# Shaping an antibody interface on a DUF2089 protein

The target was a DUF2089 domain-containing protein from Chloroflexota.

Target sequence: MNKLPTLCPICRNDLEVTGLYCPHCDTSIQGHFAPTANPFNVLNQEQMHFLMTFIRCEGRFNRMEEELNLSYPTLRNRLQDILRLLGFEPKADEPVKFTAEERMRILDALASGEISPEEAQAQLAGKKSE

Starting antibody Fv: VH: DVQLQESGPSLVKPSQTLSLTCSVTGDFITYEGYSWIRKFPGNRLEYMGFVYYVGSNRYNPSLKSRISITRDTSKNQYYLDLNSVTTEDTATYYCANDALDYWGQGTLVTVSA VL: DIVLTQSPATLSVTPGNSVSLSCRASQSADYDLHWYQQKSHESPRLLIKYYKDLASGIPSRFSGSGSGTDFTLSINSVETEDFGMYFCQQLYRRPLTFGGGTKLEIK

A model of the two together, with the target as the first chain:
């Protein structure tokens, strides 16, 4: 059984699947289907192992440090590399950072009722009000 | 931006415990933990250890029997205790964030009789 | 431990010229190496992250290259503000370690 190709060898555009066959009941299905894409195919074996470890440790870097014998900065960087390969925007973009005074101003506004809990949460997460 | 500031005594006698505090202001949520680093006379840097926000720690094996790094999350403070100091522990002590891109200004600690 | 050896220990340069600073690791640090600048009475300043990535606010005359065991910091057209100490640091394996430093001074 050959692996399903995903790119046209002539024009390099994405292929689609037009036929499926069940050898058990001899059924043929015709149509226009997206192939079952595994987005993790871009990862090499080491990156896949890292990702599986990340999931197994429930994203807890202190546990991953013990399993992989790598420092925290290295673990964080390896995750960022994986995110880039998967086409995600790395979360390493620093959120809007506030001084302690700015954070206290937001919290004081919440306590006084000037802003809602939802609005305070958005501001503290670095999303400026509209 | 996060600001880090080391504080504690500038003079410690041999055999005593050196105790320093790193006070963190500006951003409490972004970082997984904090490091302690020291610079000896003669410009040699040594990474001492790290404490995660959740409390687990990692120490340089060269210091493992003498070092303790702890934290108080309610005060956003991180603490260094170095036991049984000698004159060889005279250094400037720094704290830094997890990515090591924000450092405190450093505090010089002299160990002398 | 991964031991980092920086060379030369001192590098004298006339402003406007370009220089390269070397950091050699005793075993692979993969690409997990930082470069710092430290001037007298200041804390270290991060210049290069992960062997090649410029830290925020650092002039583009600084660049990094290498991998594994051999890393280089390059300063194109040295300016008077660049004089001081330079340290490499590996972040690959515990304990994290620093190089012995290179002093960049005016010729």
């Amino acid at each position: 059984m050959n692996k399903l190709p995903t790119l046209c060898p002539i024009c390099r555009n994405d292929l689609e699947v037009t036929g499926l066959y069940c050898p058990h009941c001899d059924t043929s299905i015709q149509g226009h289907f997206a192939p079952t894409a595994n987005p993790f195919n871009v990862l090499n074996q080491e990156q896949m192992h890292f990702l599986m470890t990340f999931i197994r440790c429930e994203g807890r870097f202190n546990r991953m440090e013990e399993e992989l014998n790598l420092s925290y900065p290295t673990l964080r960087n390896r995750l960022q590399d994986i995110l880039r390969l998967l086409g995600f925007e790395p979360k390493a973009d620093e959120p809007v950072k506030f001084t302690a005074e700015e954070r206290m101003r937001i919290l004081d506004a919440l306590a006084s009722g000037e802003i809602s809990p939802e609005e305070a949460q958005a501001q503290l997460a670095g999303k400026k009000s509209e | 931006d996060v600001q880090l500031q080391e504080s504690g005594p500038s003079l410690v006698k041999p055999s005593q415990t050196l105790s320093l505090t790193c006070s963190v202001t500006g951003d409490f949520i972004t970082y997984e933990g904090y490091s302690w680093i020291r610079k000896f006379p003669g410009n040699r840097l040594e990474y001492m250890g790290f404490v995660y926000y959740v409390g687990s720690n990692r120490y340089n094996p060269s210091l493992k029997s003498r070092i303790s790094i702890t934290r108080d999350t309610s005060k956003n403070q991180y603490y260094l205790d170095l036991n049984s100091v000698t004159t060889e522990d005279t250094a400037t002590y720094y704290c830094a964030n997890d990515a090591l891109d924000y450092w405190g200004q450093g505090t010089l600690v002299t160990v002398s009789a | 431990d991964i031991v980092l050896t920086q060379s030369p220990a001192t590098l004298s340069v006339t402003p406007g010229n370009s220089v390269s600073l070397s950091c050699r690791a005793s075993q692979s640090a993969d690409y997990d190496l930082h470069w710092y600048q430290q001037k007298s009475h200041e804390s270290p300043r991060l210049l290069i992250k992960y062997y090649k990535d410029l830290a925020s606010g650092i002039p583009s005359r600084f660049s990094g290259s290498g991998s594994g065991t051999d890393f280089t910091l390059s300063i194109n057209s040295v300016e008077t503000e660049d004089f001081g100490m330079y340290f490499c640091q590996q972040l690959y394996r515990r304990p994290l370690t620093f190089g012995g430093g290179t002093k960049l001074e005016i010729k």

Structures and mutation effects alike were inferred from computational predictions, and none was measured.

## CDR-L3 and the other loops

The first variant was L:R94Y (H: and L: mark the heavy and light chains, target residues have no prefix, and each chain is numbered sequentially). The starting antibody could not be placed reliably on the target, so the arginine's contacts were unknown. Predicted binding became stronger, and the variant became the incumbent, the design on which further mutations were made. The tyrosine lay against E65 and S71 and hydrogen-bonded to E65 and the backbone of Y72. A broad ring with a polar tip probably helped anchor the loop.

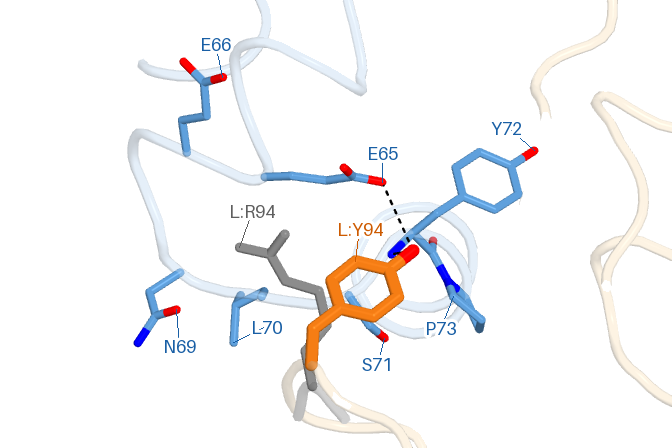
L:R94Y near E65, S71 and Y72, with the old side chain in gray, the new one in orange and target residues in blue. In every panel, a dashed line is a polar contact in that particular model; the description keeps to bonds found in a majority of the models.

Next came H:F28M + L:Y50L + L:R93S. H:F28 had rested on F98 and R103, L:Y50 had touched N77 and hydrogen-bonded to the P73 backbone, and L:R93 had bonded to the N69 backbone. Binding was predicted to be weaker. No dependable pose emerged, perhaps because three contact points were disturbed at once.

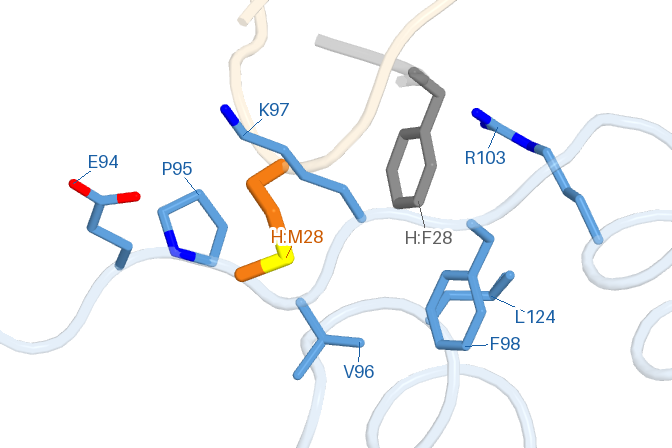
H:F28M near F98 and R103, with the variant laid onto the earlier pose.

## The heavy-chain loops around Y72

H:D98L replaced a CDR-H3 aspartate that touched Y72 and formed a salt bridge with R76. The result was stronger predicted binding and a new incumbent. Leucine kept only the Y72 contact, while H:F50 left Y72 and L:Y94 lost its hydrogen bond to E65. These losses do not explain the gain, though a nonpolar side chain may have suited the ring of Y72 better.

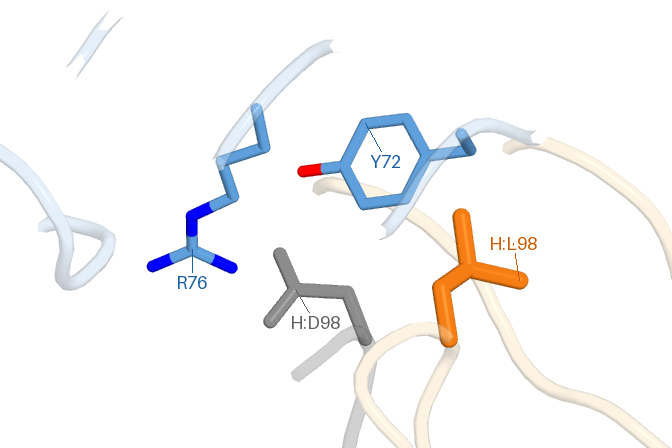
H:D98L beside Y72 and R76.

In H:F28S + H:Y31R + H:L98S + L:Y51A, the old heavy-chain residues had respectively contacted F98, grazed P95 and leaned on Y72; L:Y51 had no stable partner. Predicted binding weakened. In the shifted pose, H:S98 still met Y72, but the other new residues made no lasting contact. Trading two hydrophobic side chains for serines was a plausible cost.

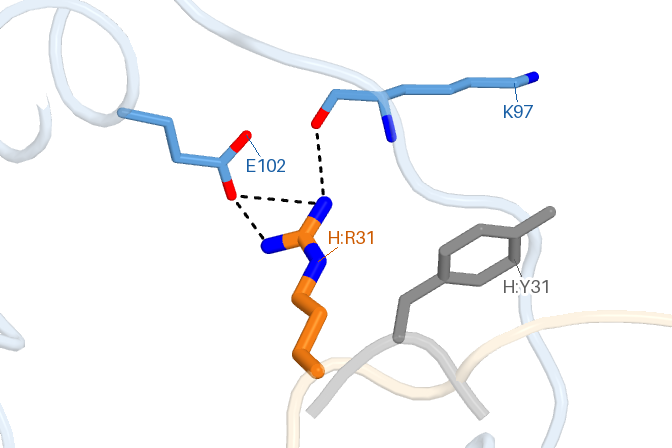
H:Y31R near K97 and E102, with the old binder laid onto the new pose.

H:Y53E changed a CDR-H2 residue with no consistent target contact. It made little difference to predicted binding and was not kept. The glutamate packed against Y72 and hydrogen-bonded to it, and L:Y94 regained its bond to E65. However, H:Y52 left N62 and L:Y50 lost its bond to P73, so gains and losses may have cancelled.

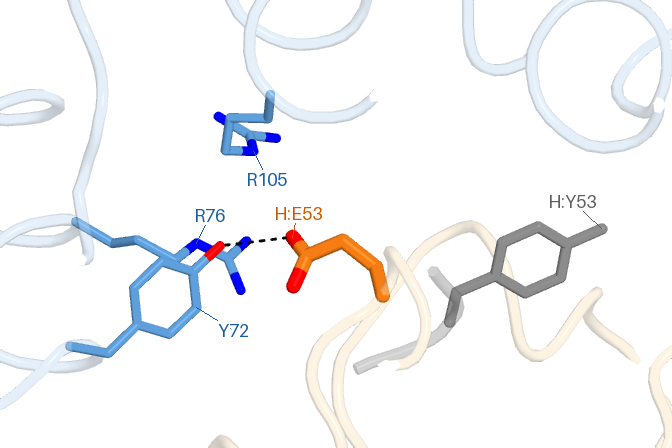
H:Y53E near Y72, R76 and R105, with the old binder laid onto the new pose.

## Light-chain positions and their heavy-chain partners

H:F28S + L:L91S + L:Y94S replaced side chains that had packed against F98, P73 and the E65/S71 patch, respectively. The modelled complex bound more weakly. L:S91 preserved the backbone hydrogen bonds to S71 and T74, but H:S28 lost contact and L:S94 only brushed S71. Serine was probably too small to stand in for the rings.

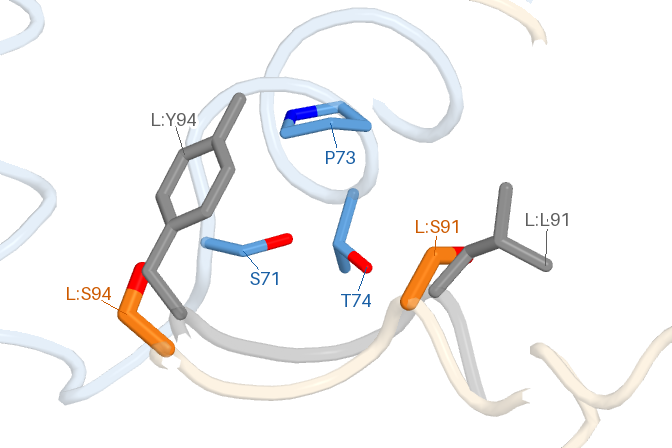
L:L91S + L:Y94S near S71, P73 and T74, with the old binder laid onto the new pose.

L:L54Y altered a CDR-L2 leucine that did not engage the target. Predicted binding stayed about level, and the incumbent remained. The tyrosine found no partner either, which likely explains the result.

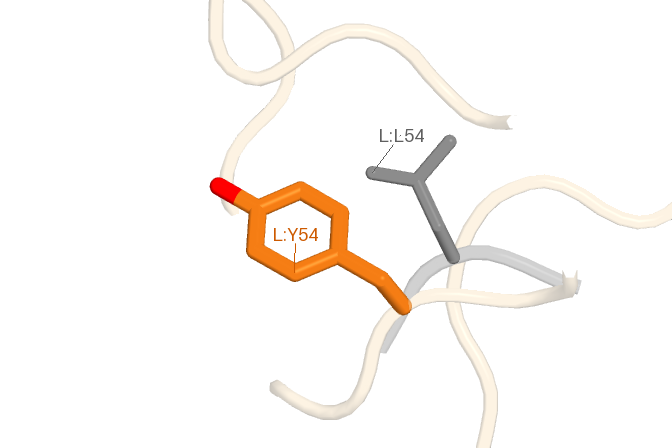
L:L54Y, with no target residue close enough to be drawn.

H:Y53E + H:N57A + H:A99N changed three residues whose only contact was a light touch between H:A99 and P73. This combination strengthened predicted binding and was carried forward. H:E53 again bonded to Y72, H:A57 had no partner, and H:N99 only grazed P73. As the pose moved, some contacts disappeared, but H:F50 returned to Y72, H:L98 reached P73 and L:Y94 recovered its bond to E65. Since H:Y53E alone had been neutral, one or both companions presumably helped, perhaps by reseating the loops.

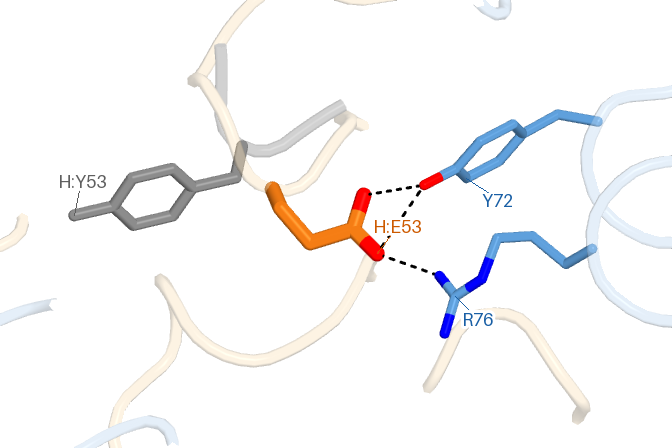
H:Y53E beside Y72 and R76.

## The light chain around T74 and R78

The next variant was H:G33A + L:Y31R + L:L54Y + L:L91S. L:Y31 had hydrogen-bonded to R78 and D81, and L:L91 had touched P73 while its backbone bonded to S71 and T74. The other two had no regular contacts. With stronger predicted binding, this variant took over as incumbent. L:S91 retained the leucine's contacts, H:A33 brushed Y72, and L:R31 lay against R78 despite their like charges. The pose shifted, and the contacts offered no clear reason for the gain.

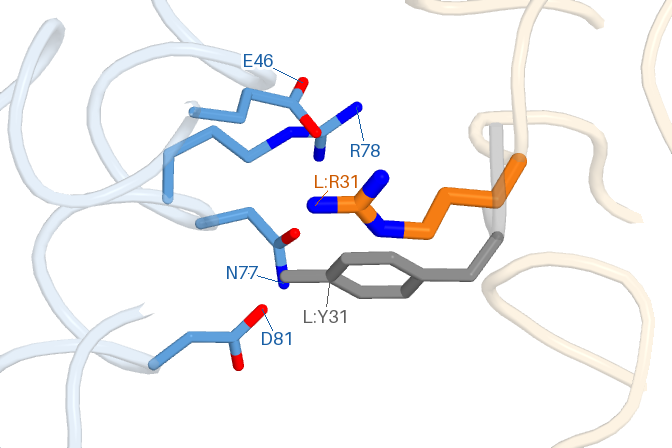
L:Y31R near E46, R78 and D81.

H:F28S + H:R58Y + L:D30S + L:Y94S involved two rings and two salt bridges. H:F28 now rested on I106 and L:Y94 on E65 and S71, while H:R58 paired with E65 and L:D30 with R78. Predicted binding came out weaker. Both heavy-chain positions disengaged, L:S30 made only a hydrogen bond to R78, and L:S94 skimmed S71. A new bridge from H:E32 to R76 apparently could not compensate.

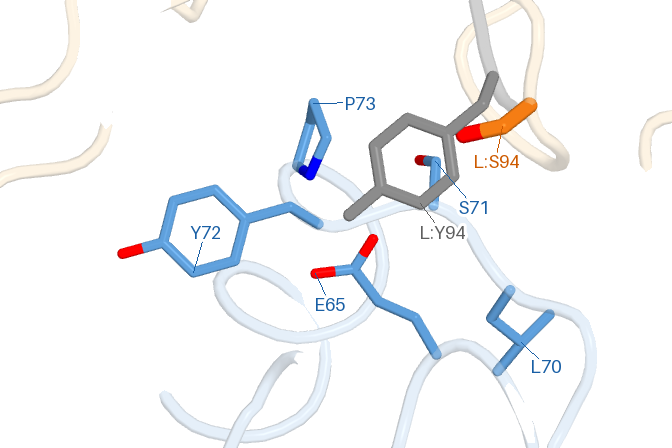
L:Y94S near E65, S71 and Y72.

H:G26E + L:Y50F + L:S91N changed residues that had grazed K128, packed against N77 and held S71, P73 and T74, respectively. The prediction was for weaker binding. H:E26 found no partner, while both light-chain positions kept their contacts. The cost may have been indirect: the shifted pose gained contacts with R76 and N77, but T74 lost its hydrogen bond to L:D32 and its packing against L:Y92.

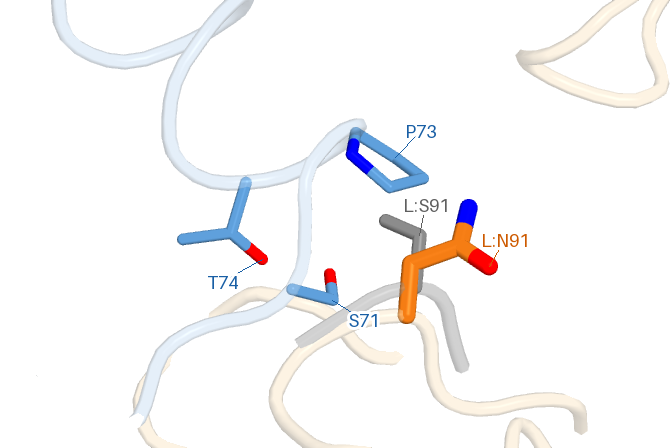
L:S91N beside S71, P73 and T74.

Then came L:R31W + L:D32G + L:L96S. L:R31 had touched R78, L:D32 had hydrogen-bonded to T74 and formed a salt bridge with R78, and L:L96 had just reached S71 and P73. Predicted binding was far weaker. None of the replacements held the target, and L:Y94 came away from E65. Losing an aspartate that gripped two target residues probably mattered, although its effect was not isolated.

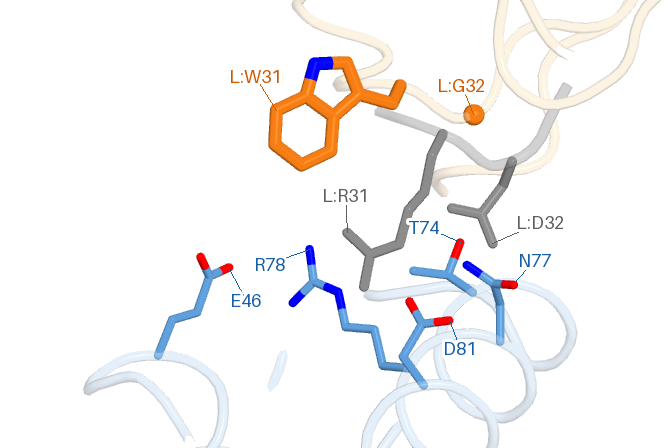
L:R31W + L:D32G near T74, R78 and D81.

## The patch around E65

L:R31Y + L:Y92Q + L:Y94K restored the tyrosine beside R78 and replaced two CDR-L3 rings. L:Y92 had covered L70 and T74, and L:Y94 had engaged E65, S71 and Y72. Predicted binding weakened sharply. L:Y31 regained its hydrogen bonds and L:K94 formed salt bridges with E65 and E66, but L:Q92 and L:D32 no longer held T74. Surface salt bridges compete with water, and these seemed a poor substitute for aromatic packing.

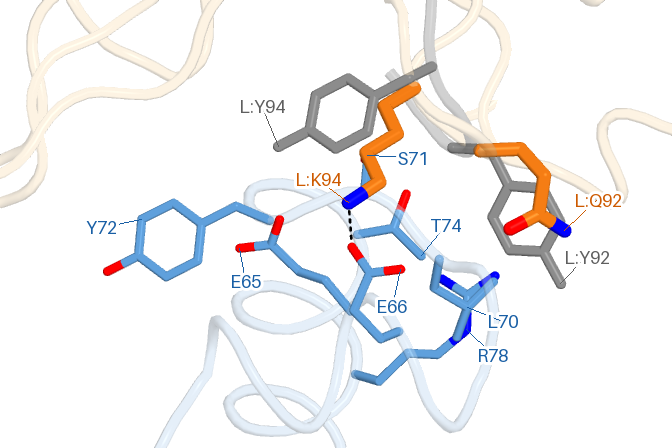
L:Y92Q + L:Y94K near E65, E66, L70 and T74.

H:R58K exchanged the arginine paired with E65 for another basic residue. Predicted binding was essentially unchanged, so the incumbent stayed. Lysine made the same salt bridge, suggesting that charge mattered more here than shape.

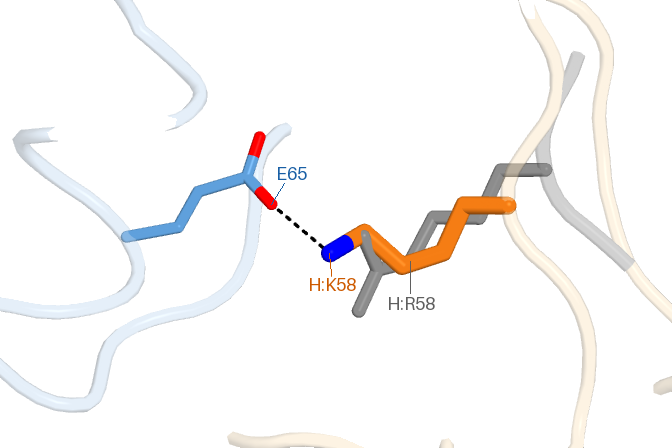
H:R58K beside E65.

## The whole interface

The best design carried H:G33A + H:Y53E + H:N57A + H:D98L + H:A99N + L:Y31R + L:L54Y + L:L91S + L:R94Y. Its predicted binding was far stronger than the starting antibody's, with moderate confidence in the modelled interface.

Final sequence: VH: DVQLQESGPSLVKPSQTLSLTCSVTGDFITYEAYSWIRKFPGNRLEYMGFVYEVGSARYNPSLKSRISITRDTSKNQYYLDLNSVTTEDTATYYCANLNLDYWGQGTLVTVSA VL: DIVLTQSPATLSVTPGNSVSLSCRASQSADRDLHWYQQKSHESPRLLIKYYKDYASGIPSRFSGSGSGTDFTLSINSVETEDFGMYFCQQSYRYPLTFGGGTKLEIK

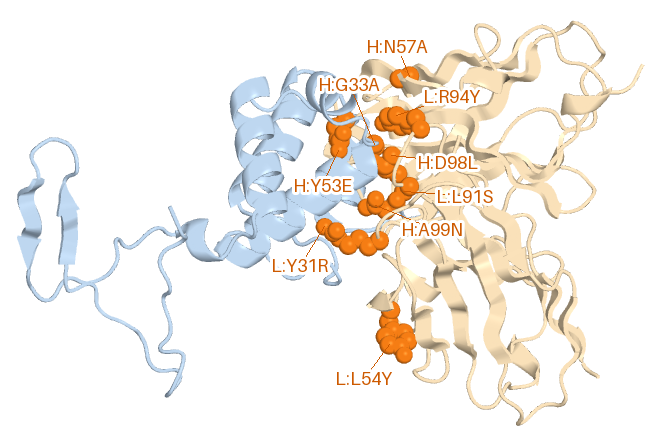
The final complex, with the target in pale blue, the binder in pale orange and side chains that differ from the start as orange spheres.

The predictions favored a binder centered on the target's stretch from E65 to R78. In CDR-L3, that meant tyrosines at L:92 and L:94 and backbone hydrogen bonds from L:91, where both leucine and serine served. Around Y72, it meant hydrophobic H:L98, aromatic H:F50 and H:Y52, and H:E53, which ultimately also paired with R76. Complementary charges flanked this core, with arginine or lysine at H:58 facing E65 and aspartates at L:30 and L:32 facing R78.

The predictions disfavored shrinking H:F28 or L:Y94 to serine, exchanging the CDR-L3 rings for flexible polar side chains, and loosening the hold on T74. Most of those warnings came from combined mutations, so they apply more firmly to the pattern than to any single residue.